# Editing a minibinder against a Brevibacillus NUDIX domain-containing protein

Target, a NUDIX domain-containing protein from Brevibacillus (possibly one domain of it): MATKMVSTVIVQEDQFLLIREESKECGGLWNIPSGVVQAGEKIMDAAVREASEKTALQVDLIGLAGIYQFVDATGEQVVCNVFTATVSGGSIQIDGTKIIEARWFRLTEIEQLDDDTLCHAHLVRRVFEDIKNNGKNG

Starting minibinder: MYDIEIDPDSLKSFTIRLPDDDEVMEKMEEIMKEIEKIFKGKVAKLKLTIKDDKMEIRIELDKPLTKEERKDAAKRLKKALKKILK

Predicted complex (target, then binder):
Amino acid sequence: MATKMVSTVIVQEDQFLLIREESKECGGLWNIPSGVVQAGEKIMDAAVREASEKTALQVDLIGLAGIYQFVDATGEQVVCNVFTATVSGGSIQIDGTKIIEARWFRLTEIEQLDDDTLCHAHLVRRVFEDIKNNGKNG
Amino acid sequence: MYDIEIDPDSLKSFTIRLPDDDEVMEKMEEIMKEIEKIFKGKVAKLKLTIKDDKMEIRIELDKPLTKEERKDAAKRLKKALKKILK
């Protein structure tokens, strides 16, 4: 069975929130707030929970950027549901140990990041390309 | 049994409304592939939106349909989605 994951692309004023985490896989690299769907948890609830746990933000999901399947470095099949969301409450609070930094990026700034600064760069690039192609009017 | 709404918004666009249910989410890739199949690759944009506890799929085509083609497409979409979600 594939591992179910969620990522939450938080949008504010045409900017997107990325975080840097301490982890074995992606230590110090930029990523979309992401996590594993817990047993018995609805996928959309997991997206809101993970955003809150990693950033302290409360979010409203506004769309689905895509559903991505891949095999991770350990050979585990992963299904990642990537949502877009807006902030409905809270303020960014970073614990300073597991989550090192959070920063708002414009899409053009994300496009200019080196791939070796991104956790799962191929996935992150595809997600933002899909968001760009599904773009809003204006 | 899911409440499936399909609105033809214009001569070249449709909105499908589905509940924001995990079973719908798990079948979303199949749903999107079927939409592409029904329109034979003429989908210019396919956008998913979440609003008021509903999943909305907005379909925009590269060229407009006739009124009759639009009715037929909506009927075919509804039939296909009922099959996928049962």
């Amino acid at each position: 069975m594939a591992t179910k994951m969620v990522s939450t692309v938080i949008v504010q004023e045409d900017q997107f929130l990325l975080i840097r985490e301490e982890s074995k896989e992606c230590g110090g690299l930029w990523n979309i707030p992401s996590g594993v769907v817990q047993a018995g948890e609805k996928i959309m609830d997991a997206a809101v929970r993970e955003a809150s746990e990693k950033t302290a933000l409360q979010v409203d999901l506004i769309g689905l950027a895509g559903i991505y399947q891949f095999v991770d470095a350990t050979g585990e099949q992963v299904v990642c549901n990537v949502f877009t969301a807006t902030v409905s409450g809270g303020s960014i609070q970073i614990d300073g140990t597991k989550i090192i930094e959070a920063r708002w990026f414009r899409l053009t700034e994300i496009e200019q990041l080196d791939d070796d600064t991104l956790c799962h760069a191929h996935l992150v690039r595809r997600v933002f390309e899909d968001i760009k192609n599904n773009g809003k009017n204006g | 049994m899911y409440d499936i709404e399909i609105d033809p918004d214009s001569l070249k666009s449709f909105t499908i409304r589905l509940p924001d249910d995990d079973e719908v989410m798990e079948k979303m890739e199949e749903i999107m592939k079927e939409i592409e199949k029904i329109f034979k690759g003429k989908v210019a944009k396919l956008k998913l939106t979440i609003k008021d506890d509903k999943m909305e799929i907005r379909i925009e085509l590269d060229k407009p349909l006739t009124k009759e083609e639009r009715k037929d497409a909506a009927k075919r979409l509804k039939k296909a989605l009922k099959k996928i979600l049962k």

All structures and outcomes here are computed rather than measured, and real binding may differ.

## Step 1: asparagine in place of Met25

Problem: Could asparagine in place of the binder's Met25 weaken the predicted interaction?

Solution: Yes, it likely weakens it. Met25, in the first helix, rests against the target's Leu64 and Phe83. With asparagine, no reliable pose emerges, probably because a polar amide suits these greasy neighbours poorly. The starting design remains the running best.

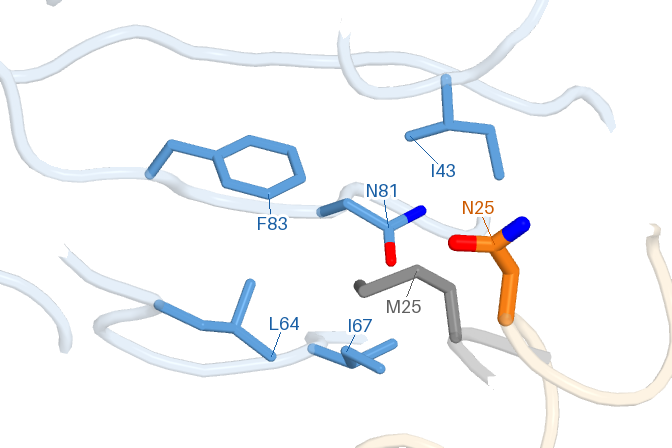
Asparagine in place of Met25 near target Leu64 and Phe83, with the old side chain gray, the new orange and target residues blue. Only one of the repeated predictions is pictured each time, with dashes for its possible hydrogen bonds; the text counts only contacts that most of the models share.

## Step 2: leucine in place of Asp22, methionine in place of Leu48

Problem: True or false: these binder edits would boost predicted affinity.

Solution: False; predicted affinity goes down, and both are dropped. Asp22, in the first helix, touches target Lys42 and Ile43 and hydrogen-bonds to Ile43's backbone, which leucine's side chain cannot do. Leu48, in the third strand, meets target Leu64. The variant's placement is uncertain, and either edit could be responsible.

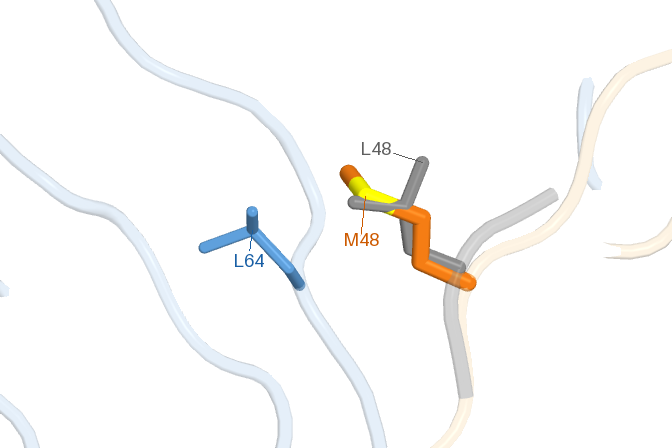
Methionine in place of Leu48 beside target Leu64, overlaid on the earlier pose.

## Step 3: threonine in place of Glu29, histidine in place of Lys47

Problem: In what direction, if any, would these binder edits move predicted binding?

Solution: Neither way; it stays about level, and neither is kept. Glu29 leans on target Ile67, which the shorter threonine only grazes. Lysine and histidine at 47 both just brush target Asn134. Neither original side chain seems essential.

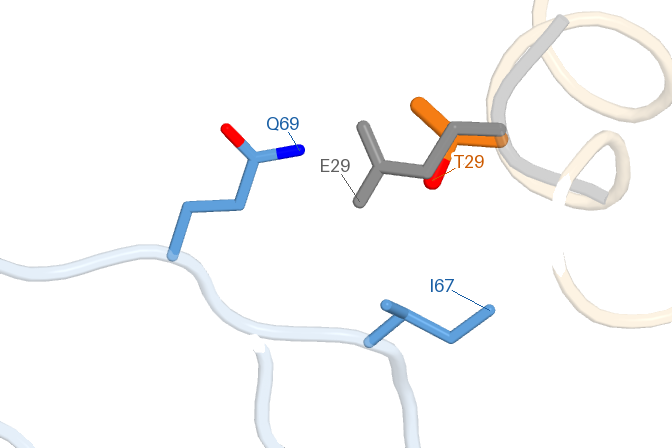
Threonine in place of Glu29 near target Ile67 and Gln69.

## Step 4: leucine in place of Met25, arginine in place of Glu29

Problem: Could these binder edits weaken the predicted interaction?

Solution: Unlikely; they should strengthen it, and this becomes the running best. Leu25 keeps methionine's contacts with target Leu64 and Phe83 and adds Ile43 and Met44. Arg29 lies against target Ile67, as glutamate did. Branched leucine may fill the hydrophobic patch better, though the edits cannot be credited separately.

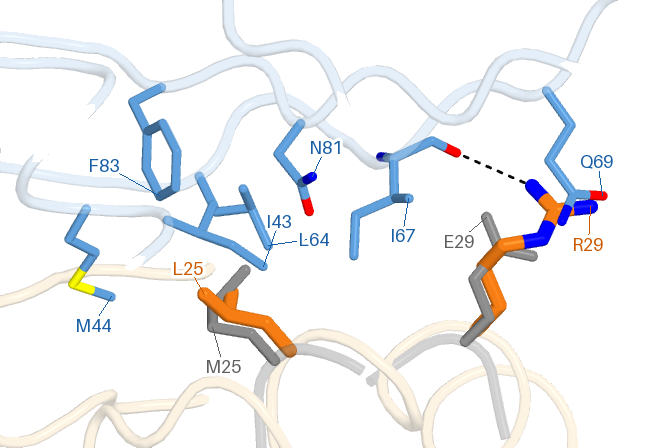
Leucine in place of Met25 and arginine in place of Glu29, with target Ile43, Met44, Leu64, Ile67 and Phe83.

## Step 5: glutamate in place of Asp20, glutamate in place of Leu25

Problem: True or false: these binder edits would boost predicted affinity.

Solution: False; predicted affinity falls sharply, and both are discarded. Asp20, in a loop, touches target Met44, while Leu25 occupies the hydrophobic patch. The variant has no dependable pose. Burying a charge at 25 is a plausible cause, but the loop edit may contribute.

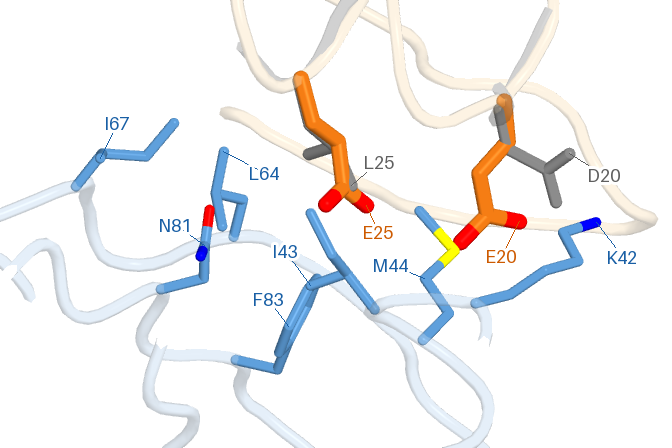
Glutamates in place of Asp20 and Leu25 near target Met44, Leu64 and Phe83, overlaid on the earlier pose.

## Step 6: glutamate in place of Asp22, lysine in place of Arg29

Problem: Which way, if any, would these binder edits move predicted binding?

Solution: Steeply downward, so neither is kept. Asp22's hydrogen bond to target Ile43 and Arg29's contact with target Ile67 give way to an uncertain pose. Both edits preserve charge, which suggests that length or shape matters at one position at least.

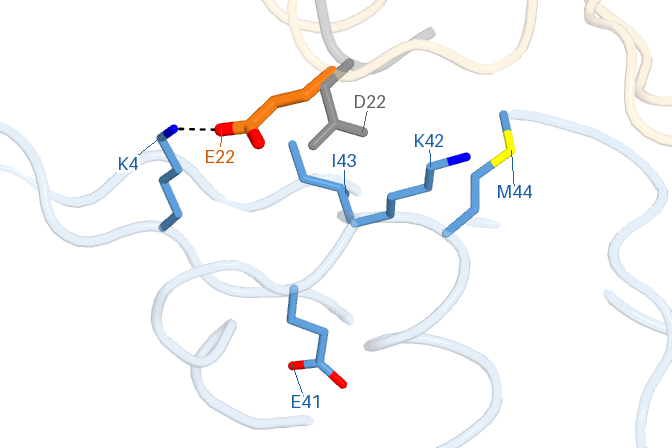
Glutamate in place of Asp22 near target Lys42 and Ile43.

## Step 7: aspartate in place of Leu25

Problem: Could aspartate in place of the binder's Leu25 weaken the predicted interaction?

Solution: Yes, it likely weakens it greatly, and leucine stays. No convincing pose remains. Aspartate is close to leucine in size, but its charge would have to shed water among the target's Ile43, Met44, Leu64 and Phe83, probably with little compensation.

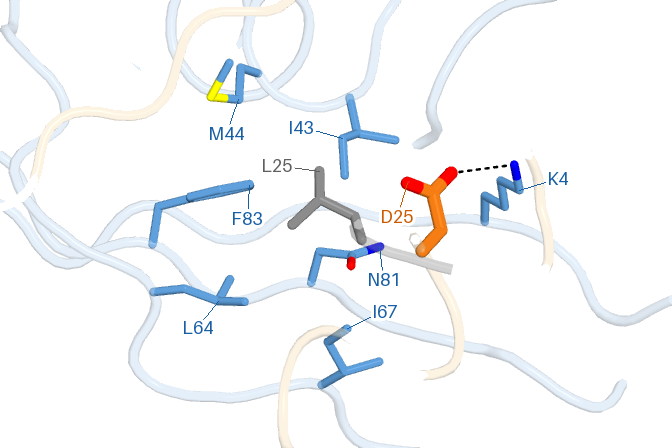
Aspartate in place of Leu25 among target Ile43, Met44, Leu64 and Phe83.

## Step 8: tyrosine in place of Asp20

Problem: True or false: tyrosine in place of the binder's Asp20 would boost predicted affinity.

Solution: False; predicted affinity goes down, and the edit is dropped. Tyrosine still touches target Met44, but binder Leu25 loses target Leu64, and binder Met55 moves from Met44 to Leu64. The bulky ring may disturb the neighbouring fit.

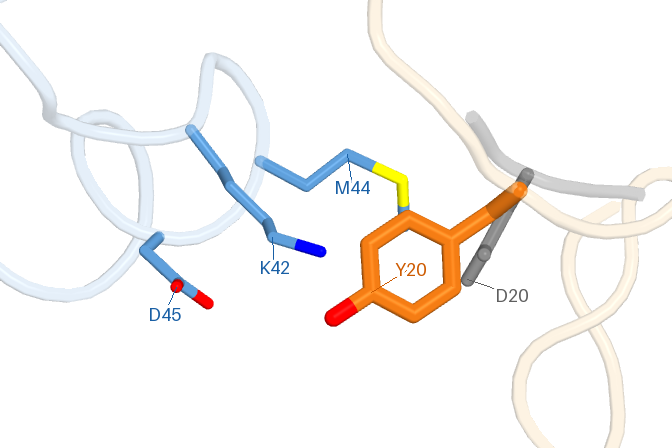
Tyrosine in place of Asp20 near target Lys42, Met44 and Asp45.

## Step 9: glutamate in place of Asp22

Problem: In what direction, if any, would this binder edit alone move predicted binding?

Solution: Downward, so aspartate stays. The pose becomes unreliable even with Arg29 intact. Target Ile43 lies in a helix, and glutamate's extra carbon may carry the carboxylate past the spot where aspartate hydrogen-bonds to its backbone.

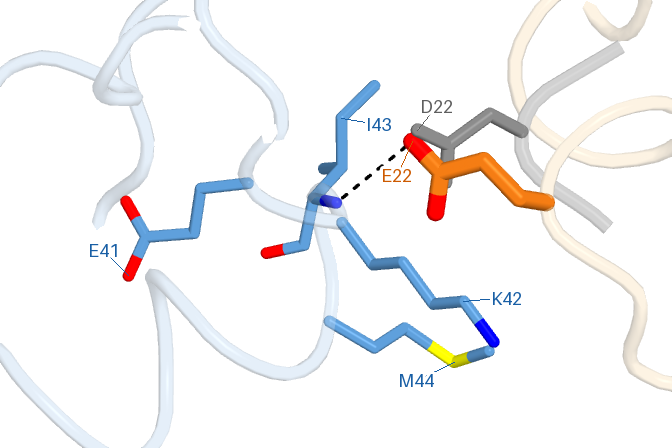
Glutamate in place of Asp22 beside target Lys42 and Ile43.

## Step 10: glycine in place of Ala44, aspartate in place of Glu60

Problem: Could these binder edits weaken the predicted interaction?

Solution: Unlikely; it should stay similar, and the running best is unchanged. Ala44, in the third strand, only skims target Asn137, and glycine makes no lasting contact. Neither acid at 60, in the fourth strand, steadily reaches the target, so little seems at stake.

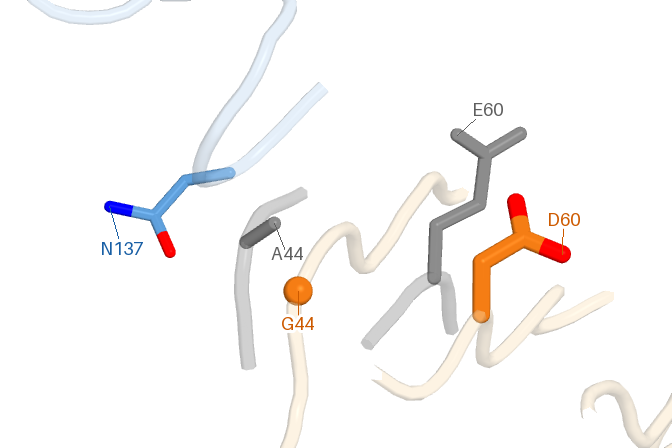
Glycine in place of Ala44 and aspartate in place of Glu60, with target Asn137.

## Step 11: alanine in place of Met55

Problem: True or false: alanine in place of the binder's Met55 would boost predicted affinity.

Solution: False; predicted affinity drops heavily, and methionine stays. Met55 reaches from the fourth strand to target Met44, and with alanine the binder finds no trustworthy placement. A methyl group probably leaves a gap at the interface or within the binder itself.

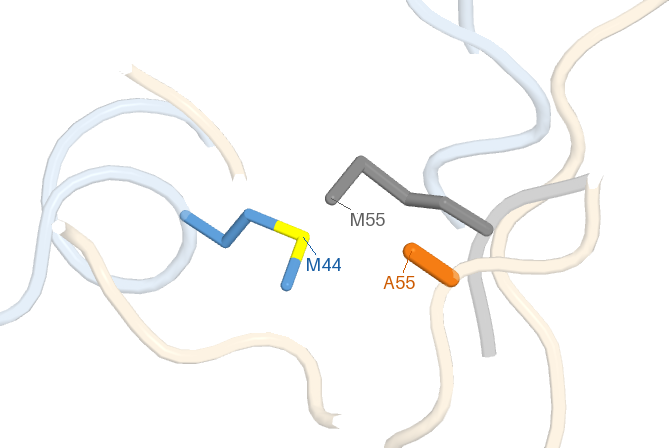
Alanine in place of Met55 near target Met44.

## Step 12: aspartate in place of Glu26, lysine in place of Leu48

Problem: Which way, if any, would these binder edits move predicted binding?

Solution: Strongly upward, giving a new running best. Asp26, in the first helix, keeps glutamate's salt bridge to target Lys4. Lys48 still lies against target Leu64, gains a backbone-to-backbone hydrogen bond with it, and reaches target Gly138. Binder Met55 shifts from target Met44 to Leu64.

Lysine's carbon chain can cover a hydrophobic neighbour while its charge stays in water. Closer strand pairing may explain the gain, but neither edit is tested alone.

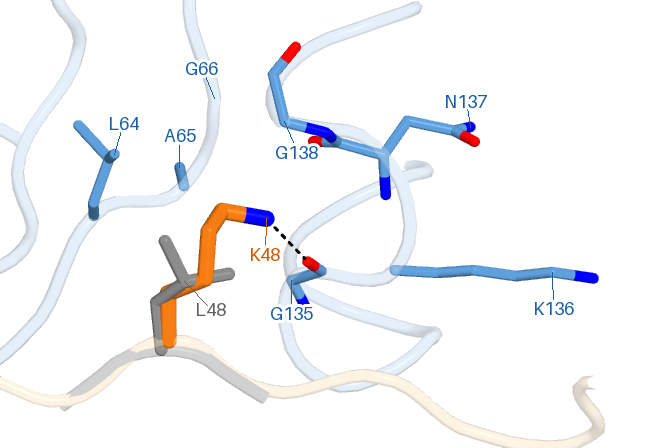
Lysine in place of Leu48 near target Leu64 and Gly138.

## Step 13: glutamine in place of Arg29, proline in place of Thr49

Problem: Could these binder edits weaken the predicted interaction?

Solution: Yes, likely by a lot, and both are discarded. The pose shifts, Gln29 only grazes target Ile67, and Pro49 loses threonine's light touch on target Ile62 and Gly63. Proline is the likelier cause, since it may distort the strand between binder Lys48 and Ile50, whose backbones bond to the target.

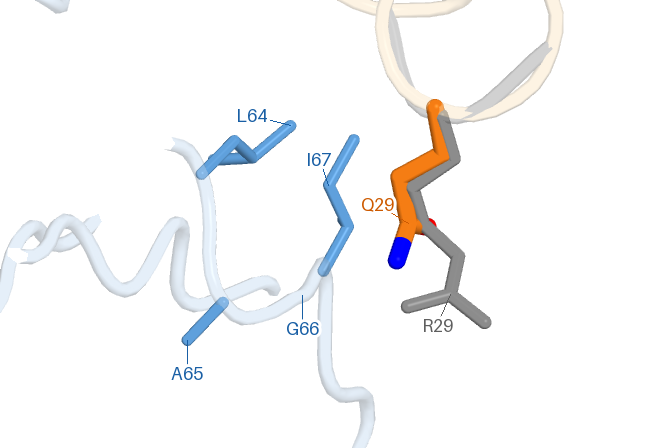
Glutamine in place of Arg29 near target Ile67, with the old binder overlaid on the new pose.

## Step 14: isoleucine in place of Arg29

Problem: True or false: isoleucine in place of the binder's Arg29 would boost predicted affinity.

Solution: False; predicted affinity stays about level, and arginine is retained. Isoleucine keeps the contact with target Ile67 and adds Gln69. A positive charge appears unnecessary here.

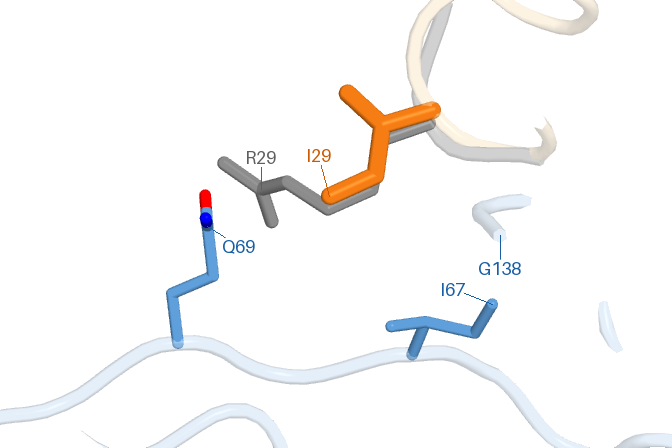
Isoleucine in place of Arg29 beside target Ile67 and Gln69.

## Step 15: aspartate in place of Leu25

Problem: With Asp26 and Lys48 present, which way, if any, would this binder edit move predicted binding?

Solution: Far downward, so leucine stays. Its contacts with target Ile43, Met44, Leu64 and Phe83 again give way to an unreliable pose. Gains elsewhere apparently cannot offset a charge in this patch.

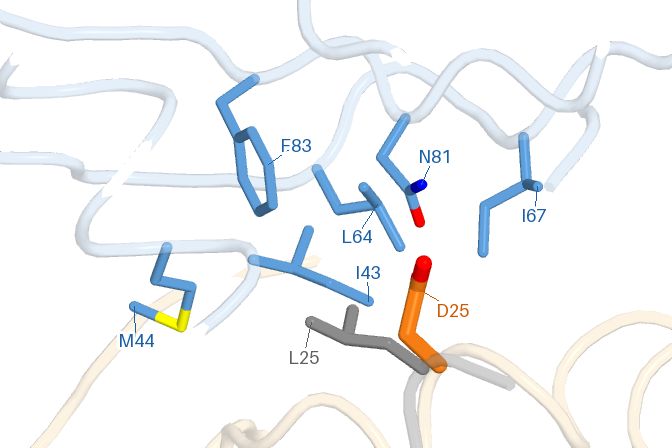
Aspartate in place of Leu25 near target Ile43, Met44, Leu64 and Phe83, overlaid on the earlier pose.

## Step 16: leucine in place of Asp20

Problem: Could leucine in place of the binder's Asp20 weaken the predicted interaction?

Solution: Unlikely; it should strengthen it, and the edit is kept. Leucine touches target Met44, as aspartate did, while binder Ile50 loses target Met44 and Leu61. The contacts alone do not explain the gain. Leucine may suit methionine's nonpolar surface without tyrosine's bulk.

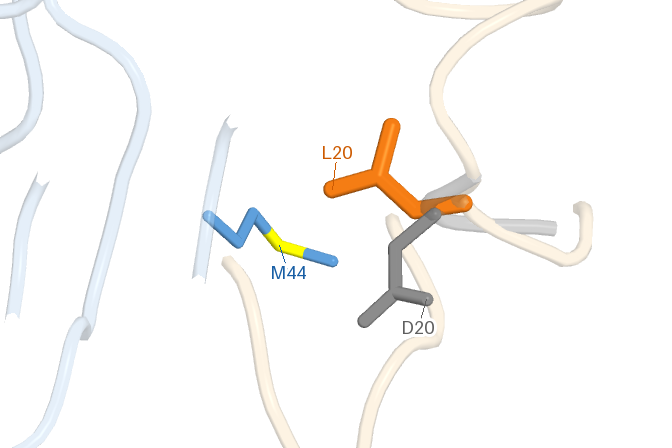
Leucine in place of Asp20 beside target Met44.

## What this target wants from a binder

The best design overall carries Leu20, Leu25, Asp26, Arg29 and Lys48. It has a confidently modelled interface and is predicted to bind far better than the starting design.

Final sequence: MYDIEIDPDSLKSFTIRLPLDDEVLDKMREIMKEIEKIFKGKVAKLKKTIKDDKMEIRIELDKPLTKEERKDAAKRLKKALKKILK

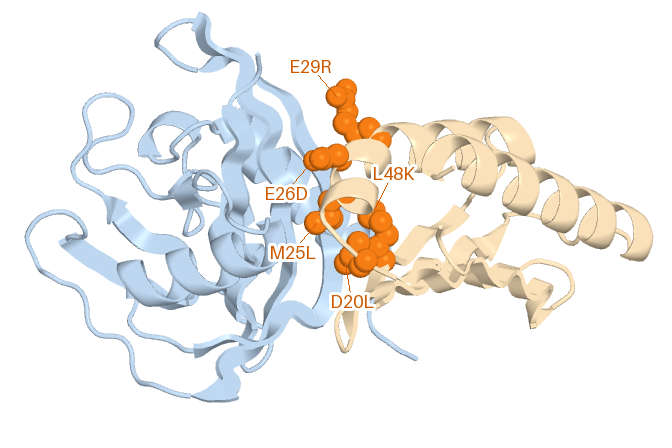
The final complex, with the target pale blue, the binder pale orange and the changed side chains as orange spheres.

The predictions favor nonpolar side chains over the target's hydrophobic patch: binder Leu25 against Ile43, Leu64 and Phe83, Met55 against Leu64, and Leu20 against Met44. Binder Met28 and Ile50, never edited, extend that cover.

Around the patch, they favor a short aspartate at 22 bonded to target Ile43's backbone and an acid at 26 paired with target Lys4. The backbones of binder Lys48 and Ile50 pair with target Leu64 and Ile62. Position 29 is more forgiving: arginine lies on target Ile67 and, in the final model, hydrogen-bonds to Gln69, yet isoleucine fares similarly.

The predictions argue against polar or charged residues at 25, tyrosine at 20, a longer acid at 22, alanine at 55 and, less certainly, proline in the pairing strand.